The target is a DUF2442 domain-containing protein from an unclassified Candidatus Hydrogenedentes bacterium, possibly a single domain of it. The site combines helices, a short stretch of strand and a loop near the C-terminus. The binder is a 116-residue nanobody, numbered sequentially along its chain. All structures and binding effects described here are computed predictions, not laboratory measurements.

Target sequence: MIRIVEAKAHDDYTVSLVFEDGVQGVVDLSHLKDKGLFHAWSDKTFFLSLQLGGDGALRWGEDIEICPDALYLRVTGKTPEDLFSIPIPETTHA

Starting nanobody: QVQLQESGGGLVQAGGSLRLSCAASGNTRSIDVMGWYRQAPGKEREFVAGILSGLDFYADSVKGRFTISRDNAKNTVYLQMNSLKPEDTAVYYCAARDRRTRTPYWGQGTQVTVSS

Predicted complex (target, then binder):
Amino acid sequence: MIRIVEAKAHDDYTVSLVFEDGVQGVVDLSHLKDKGLFHAWSDKTFFLSLQLGGDGALRWGEDIEICPDALYLRVTGKTPEDLFSIPIPETTHA
Amino acid sequence: QVQLQESGGGLVQAGGSLRLSCAASGNTRSIDVMGWYRQAPGKEREFVAGILSGLDFYADSVKGRFTISRDNAKNTVYLQMNSLKPEDTAVYYCAARDRRTRTPYWGQGTQVTVSS
């Protein structure tokens, strides 16, 4: 899992990111602010309180987290085949 | 333990549209990834679309034609498939992942058939 080493939230619901491999970019998260737990971002001060977790994820409070893999894919424009390659268990008919 | 139930598959003419649904039930509080894979006869199962931490992602072959969305209140993910082509014919599988345990869950699949 690639780690985020720097992150800064902005008033327009974007986040500037630096990854451990030197990749940098800005991700627009504004489309999430009215969905589920992300509704807490309606408080702009809360959104701006973004922190890096020990696992390299973005965190807001205790309940909101964004995986660095998702952000890396968004910044780089890569497709997520390897990240969503969930092992397919063999299923025997019961 | 999580169960996934797909619906919405069927037969459609090329250029048409279908909307697939996948409802997750059971102990779903840690599910952070939901998405769709597909498998055509004689081919390997391939990624179609997914949502990870609220961000949507698509295989190159479906970008611009398919849209994934999630209703977190219902723990349901949707795949809107537009401009369907015969090569989209496959069994479509819903998949989910528990964030903490990395445990994968799969639905039983729903058939999508696109006739020319």
């Amino acid at each position: 899992m690639i780690r985020i080493v720097e992150a800064k939230a902005h008033d327009d619901y974007t986040v500037s990111l630096v990854f451990e491999d030197g990749v940098q970019g800005v991700v627009d998260l504004s489309h999430l602010k009215d969905k589920g737990l992300f509704h807490a971002w309606s408080d702009k001060t809360f959104f701006l309180s973004l922190q890096l977790g020990g696992d390299g994820a973005l965190r807001w409070g205790e309940d909101i987290e964004i995986c660095p893999d998702a952000l890396y894919l968004r910044v780089t424009g890569k497709t997520p085949e390897d990240l969503f390659s969930i092992p397919i268990p063999e299923t025997t008919h019961a | 333990q999580v169960q996934l139930q797909e619906s919405g598959g069927g037969l459609v003419q090329a250029g048409g549209s279908l909307r697939l649904s996948c409802a997750a039930s059971g102990n779903t509080r840690s599910i952070d990834v939901m998405g769709w894979y597909r498998q055509a006869p004689g081919k390997e199962r391939e990624f179609v679309a997914g949502i990870l931490s609220g961000l949507d992602f698509y295989a190159d072959s479906v970008k611009g034609r398919f849209t994934i969305s999630r209703d977190n209140a219902k723990n349901t993910v949707y795949l809107q498939m537009n401009s369907l082509k015969p090569e989209d014919t496959a069994v479509y599988y819903c998949a989910a992942r528990d964030r903490r345990t990395r445990t994968p869950y799969w639905g039983q699949g729903t058939q999508v058939t696109v006739s020319s």

Each round modifies the baseline, the best design so far. Substitutions are always in the binder, and the contact partners named for them belong to the target.

Round 1 changes serine 53 to lysine in CDR2. The serine rests against Ile66 and hydrogen-bonds to the Cys67 backbone. The substitution produces weaker predicted binding and is dropped. No reliable pose emerges, but a long, charged side chain probably fits poorly so near the target's backbone.

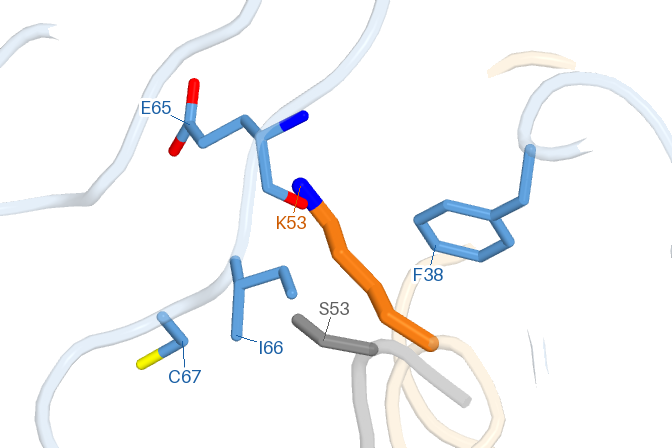
Serine 53 to lysine, overlaid on the earlier pose near Ile66 and Cys67, with the old side chain gray, the new one orange and target residues blue. Here and below, any dashes link polar atoms that lie close in one sampled model; only those that persist from model to model count as bonds in the text.

Round 2 changes aspartate 56 to tyrosine in CDR2, with arginine 99 to histidine and proline 104 to tyrosine in CDR3. Asp56 forms a salt bridge with Arg74, Arg99 forms one with Glu65, and Pro104 grazes Pro87. All told, the variant is predicted to bind more weakly and is discarded. Its placement is uncertain, though losing both charge pairs is a plausible cause.

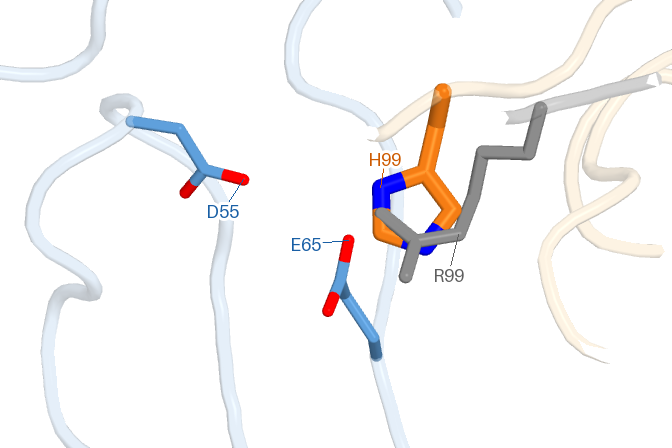
Arginine 99 to histidine, with the target's Asp55 and Glu65.

Round 3 changes alanine 59 to serine, at a CDR2 position without persistent target contact. Predicted binding holds about level, and the baseline stays. The serine also finds no steady partner, which likely explains the indifference.

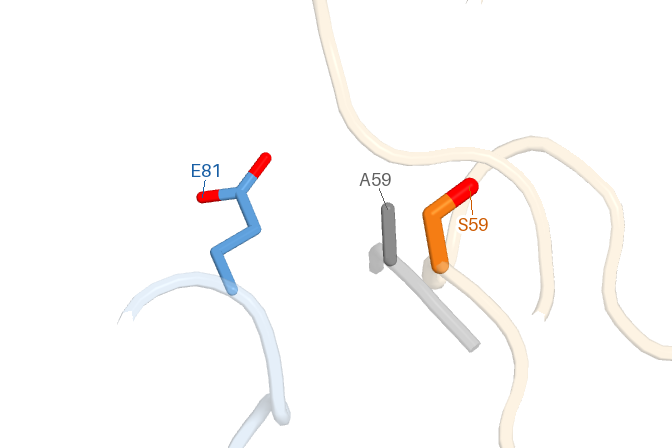
Alanine 59 to serine, with the target's Glu81.

Round 4 changes methionine 34 to phenylalanine in CDR1, leucine 52 to phenylalanine in CDR2 and arginine 97 to glycine in CDR3. Met34 has no stable contact, Leu52 lies against Cys67, Asp69, Ala70 and Phe84, and Arg97 brushes Leu83 and Ile86. This combination is predicted to bind more tightly and becomes the baseline. Phe52 exchanges Phe84 for Leu73 and Leu83, while Phe34 and Gly97 only skim Phe84. The larger ring may fill a hydrophobic hollow better, although its contribution is not isolated.

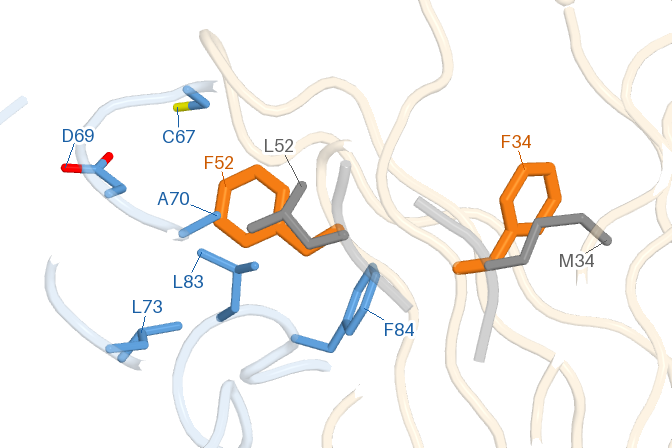
Leucine 52 to phenylalanine and methionine 34 to phenylalanine, with the target's Ala70, Leu73, Leu83 and Phe84.

Round 5 changes glycine 54 to isoleucine in CDR2 and alanine 95 to isoleucine in CDR3. Gly54 lightly touches Leu32 and Phe38, and Ala95 sits against Phe84. The pair produces much weaker predicted binding and is not kept. No dependable pose remains, and branched bulk may overcrowd either position.

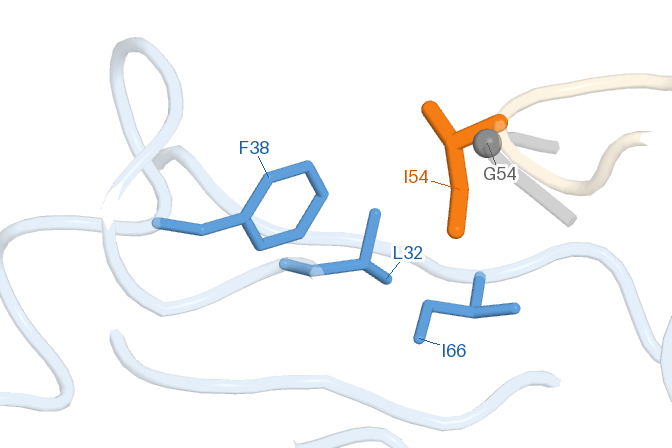
Glycine 54 to isoleucine, with the target's Leu32, Phe38 and Ile66.

Round 6 changes valine 33 to methionine in CDR1, with serine 53 to methionine and tyrosine 58 to leucine in CDR2. Val33 contacts Leu83 and Phe84, Ser53 bonds to the Cys67 backbone, and Tyr58 grazes Thr79. Overall, the variant is expected to bind far more weakly and is set aside. The pose is unresolved. Given round 1, enlarging residue 53 is a reasonable suspect.

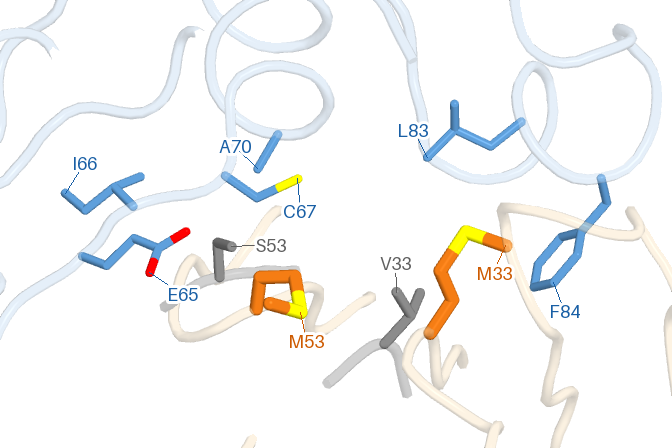
Valine 33 to methionine and serine 53 to methionine, with the target's Ile66, Cys67, Leu83 and Phe84.

Round 7 changes phenylalanine 52 to glutamate, glycine 97 to serine and arginine 99 to serine. Phe52 covers the patch around Ala70, Leu73 and Leu83, Gly97 skims Phe84, and Arg99 pairs with Glu65 and touches Cys67. Predicted binding worsens sharply, so the baseline stands. Without a credible pose, one can only infer that a carboxylate is unwelcome among nonpolar residues and beside Asp69, and that the lost salt bridge may add to the cost.

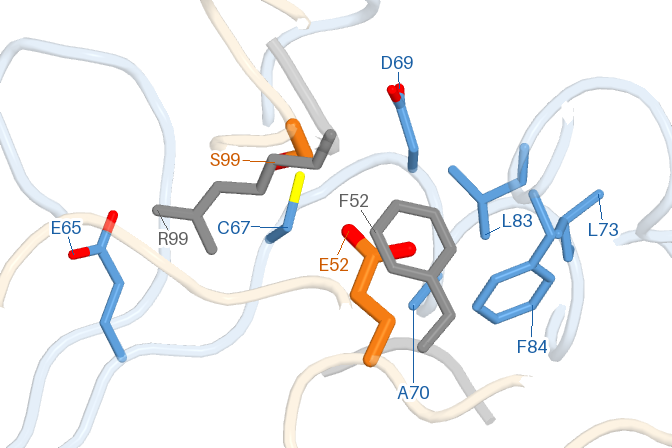
Phenylalanine 52 to glutamate and arginine 99 to serine, with the target's Glu65, Asp69, Leu73 and Leu83.

Round 8 changes phenylalanine 34 to valine and glycine 35 to lysine in CDR1. Both original residues make only marginal contact with Phe84. The model marks this pair as probably much looser than the baseline, and it is dropped. The complex is poorly defined, perhaps because lysine brings bulk and charge beside the target's aromatic ring.

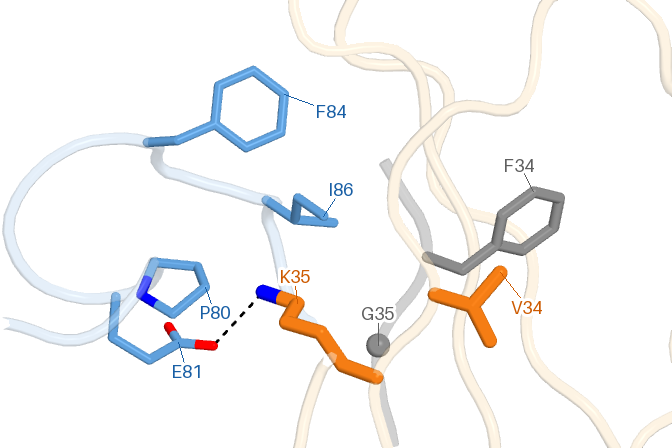
Glycine 35 to lysine and phenylalanine 34 to valine, with the target's Pro80, Glu81, Phe84 and Ile86.

Round 9 changes valine 33 to leucine, where the valine rests on Leu83 and Phe84. The substitution produces essentially unaltered predicted binding and is not adopted. Leucine keeps Phe84 and trades Leu83 for Pro80, apparently an even exchange of nonpolar contact.

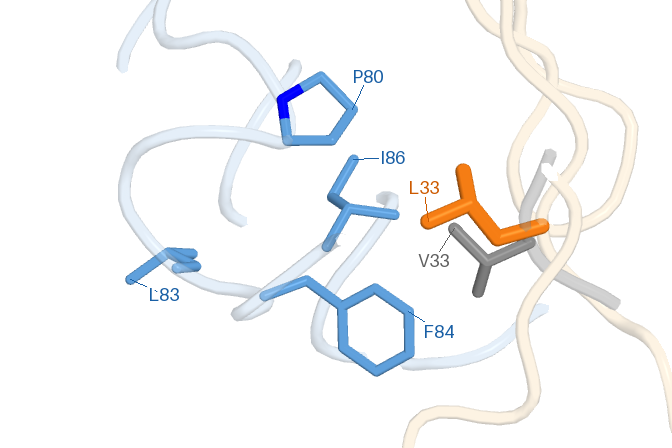
Valine 33 to leucine, with the target's Pro80, Leu83 and Phe84.

Round 10 changes phenylalanine 57 to leucine in CDR2. The ring lies against Ala70, Leu73 and Pro80. All told, the variant is predicted to bind far more weakly and is discarded. It has no trustworthy pose. Since leucine is also hydrophobic, the ring's size or flat shape probably matters.

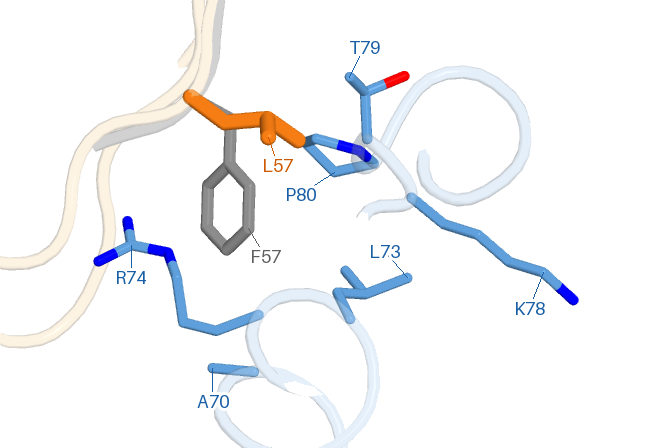
Phenylalanine 57 to leucine, overlaid on the earlier pose near the target's Ala70, Leu73 and Pro80.

Round 11 changes serine 53 to phenylalanine, at the contact with Ile66 and the Cys67 backbone. Computed binding worsens greatly, and serine stays. The model cannot place this variant reliably. Charged, aliphatic and aromatic replacements have all appeared in poorer designs, suggesting limited room, a need for the hydroxyl, or both.

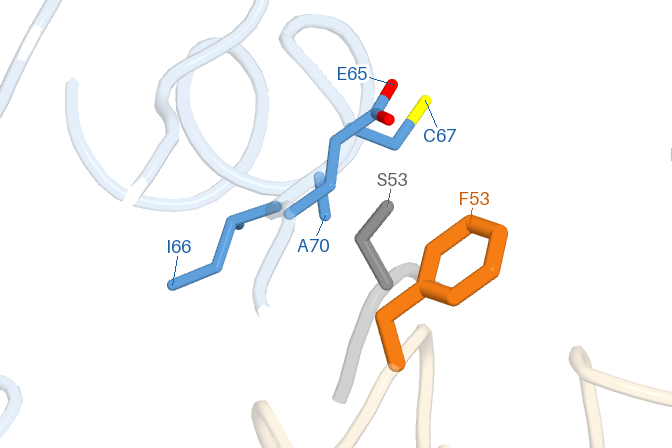
Serine 53 to phenylalanine, with the target's Glu65, Ile66, Cys67 and Ala70.

Round 12 changes proline 104 to threonine, where the proline now leans on Ile86. This variant is predicted to be much tighter than the baseline and replaces it. Thr104 contacts Phe84 and Ser85 and hydrogen-bonds to the Ser85 backbone. Unlike proline, threonine can donate hydrogen bonds, which likely helps secure this target loop. Elsewhere, the binder's Val33 gains Pro80, its Tyr37 gains Ile86, and its Arg99 loses Cys67.

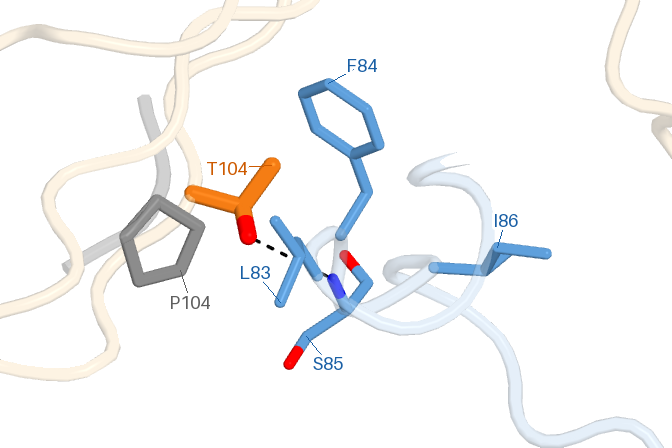
Proline 104 to threonine, with the target's Phe84, Ser85 and Ile86.

Round 13 changes glycine 35 to tyrosine, aspartate 56 to glutamine and phenylalanine 57 to glutamine. Gly35 brushes Phe84, Asp56 pairs with Arg74, and Phe57 meets Leu73, Arg74, Thr79 and Pro80. The set produces far weaker predicted binding and is dropped. No convincing pose results. Losing the ring could suffice, judging by round 10, though the missing charge and added bulk may contribute.

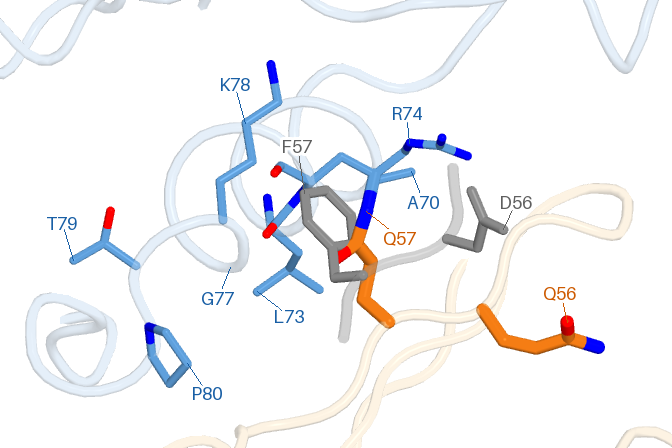
Phenylalanine 57 to glutamine and aspartate 56 to glutamine, with the target's Leu73, Arg74, Thr79 and Pro80.

Round 14 changes valine 33 to leucine and glycine 54 to alanine. Val33 contacts Pro80, Leu83 and Phe84, while Gly54 just reaches Leu32. Overall, the variant is expected to bind more strongly and becomes the baseline. Leu33 keeps the same partners, and Ala54 settles against Leu32 and Phe38. Leucine alone was neutral on an earlier baseline, so the alanine is the likelier contributor. Its methyl may fill a space too small for isoleucine.

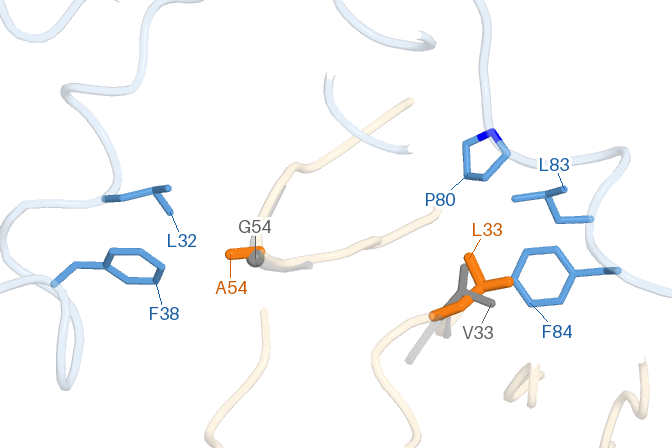
Valine 33 to leucine and glycine 54 to alanine, with the target's Leu32, Phe38, Pro80, Leu83 and Phe84.

Round 15 changes glycine 35 to glutamate, leucine 55 to isoleucine and phenylalanine 57 to glutamate. Gly35 skims Phe84, Leu55 in CDR2 rests on Ala70, Leu71 and Arg74, and Phe57 spans Leu73, Arg74, Thr79 and Pro80. Modelled binding worsens steeply, and the baseline is unchanged. The pose is again uncertain. Placing charges against largely nonpolar surface is a likely penalty, and the isoleucine cannot be judged separately.

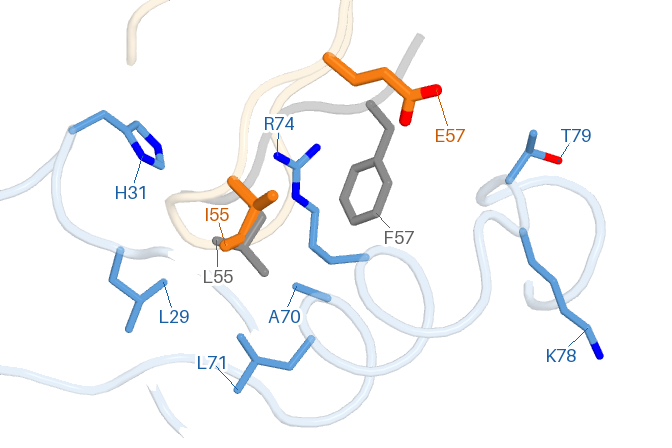
Leucine 55 to isoleucine and phenylalanine 57 to glutamate, with the target's Ala70, Leu71, Arg74 and Thr79.

Round 16 changes phenylalanine 52 to leucine, alanine 54 to glycine and threonine 104 to asparagine. Phe52 reaches from Cys67 to Leu83, Ala54 meets Leu32 and Phe38, and Thr104 contacts Phe84 and bonds to Ser85. The model marks this set as probably far looser than the baseline, and it is not kept. Leu52 loses Leu73, Pro80 and Leu83, Gly54 only grazes its partners, and Asn104 retains Phe84 but loses the hydrogen bond. Any of these losses could contribute.

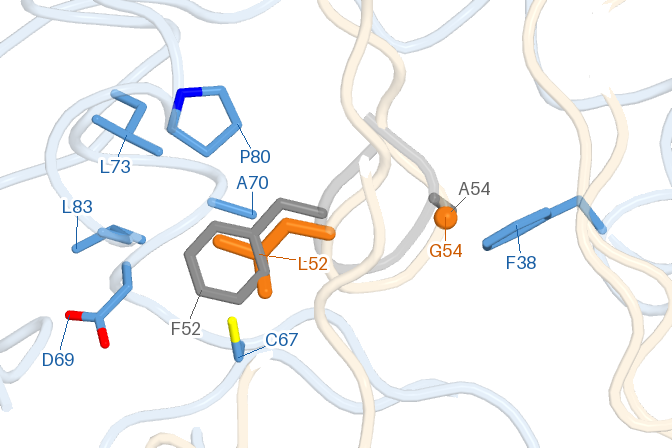
Phenylalanine 52 to leucine and alanine 54 to glycine, with the target's Phe38, Leu73, Pro80 and Leu83.

The best design is the round 14 variant, carrying Leu33, Phe34, Phe52, Ala54, Gly97 and Thr104. It has a confidently modelled interface and is predicted to bind far better than the starting nanobody.

Final sequence: QVQLQESGGGLVQAGGSLRLSCAASGNTRSIDLFGWYRQAPGKEREFVAGIFSALDFYADSVKGRFTISRDNAKNTVYLQMNSLKPEDTAVYYCAAGDRRTRTTYWGQGTQVTVSS

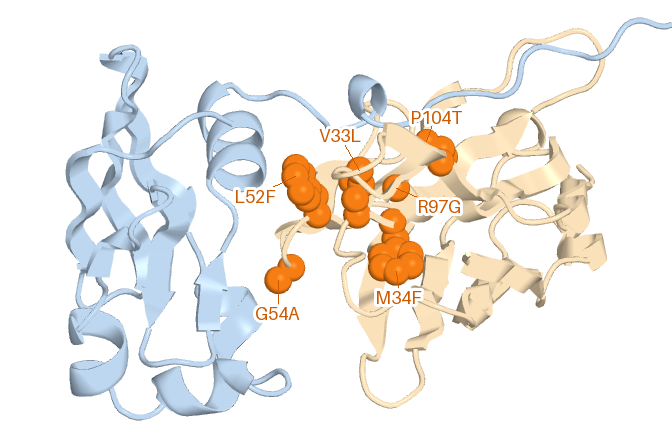
The final complex, with the target pale blue, the binder pale orange and side chains that differ from the start as orange spheres.

The predictions favor a binder that covers the target's nonpolar surface around Ala70, Leu73, Pro80, Leu83 and Phe84, using aromatic rings at 52 and 57 and valine or leucine at 33. They favor small residues nearby: serine at 53 to bond with the Cys67 backbone, and alanine at 54 against Leu32 and Phe38. Threonine at 104, bonded to the Ser85 backbone, is the best-supported single gain, and the binder's framework residues Tyr37, Arg45, Phe47 and Trp106 hold the same target loop. The best design also keeps salt bridges from its Asp56 to the target's Arg74 and from its Arg99, now to Asp69, although neither is tested alone.

The predictions most clearly disfavor enlarging residue 53 or replacing the ring at 57. Evidence from combined substitutions also argues against charge at 52, large side chains at 35, and branched bulk at 54 or 95.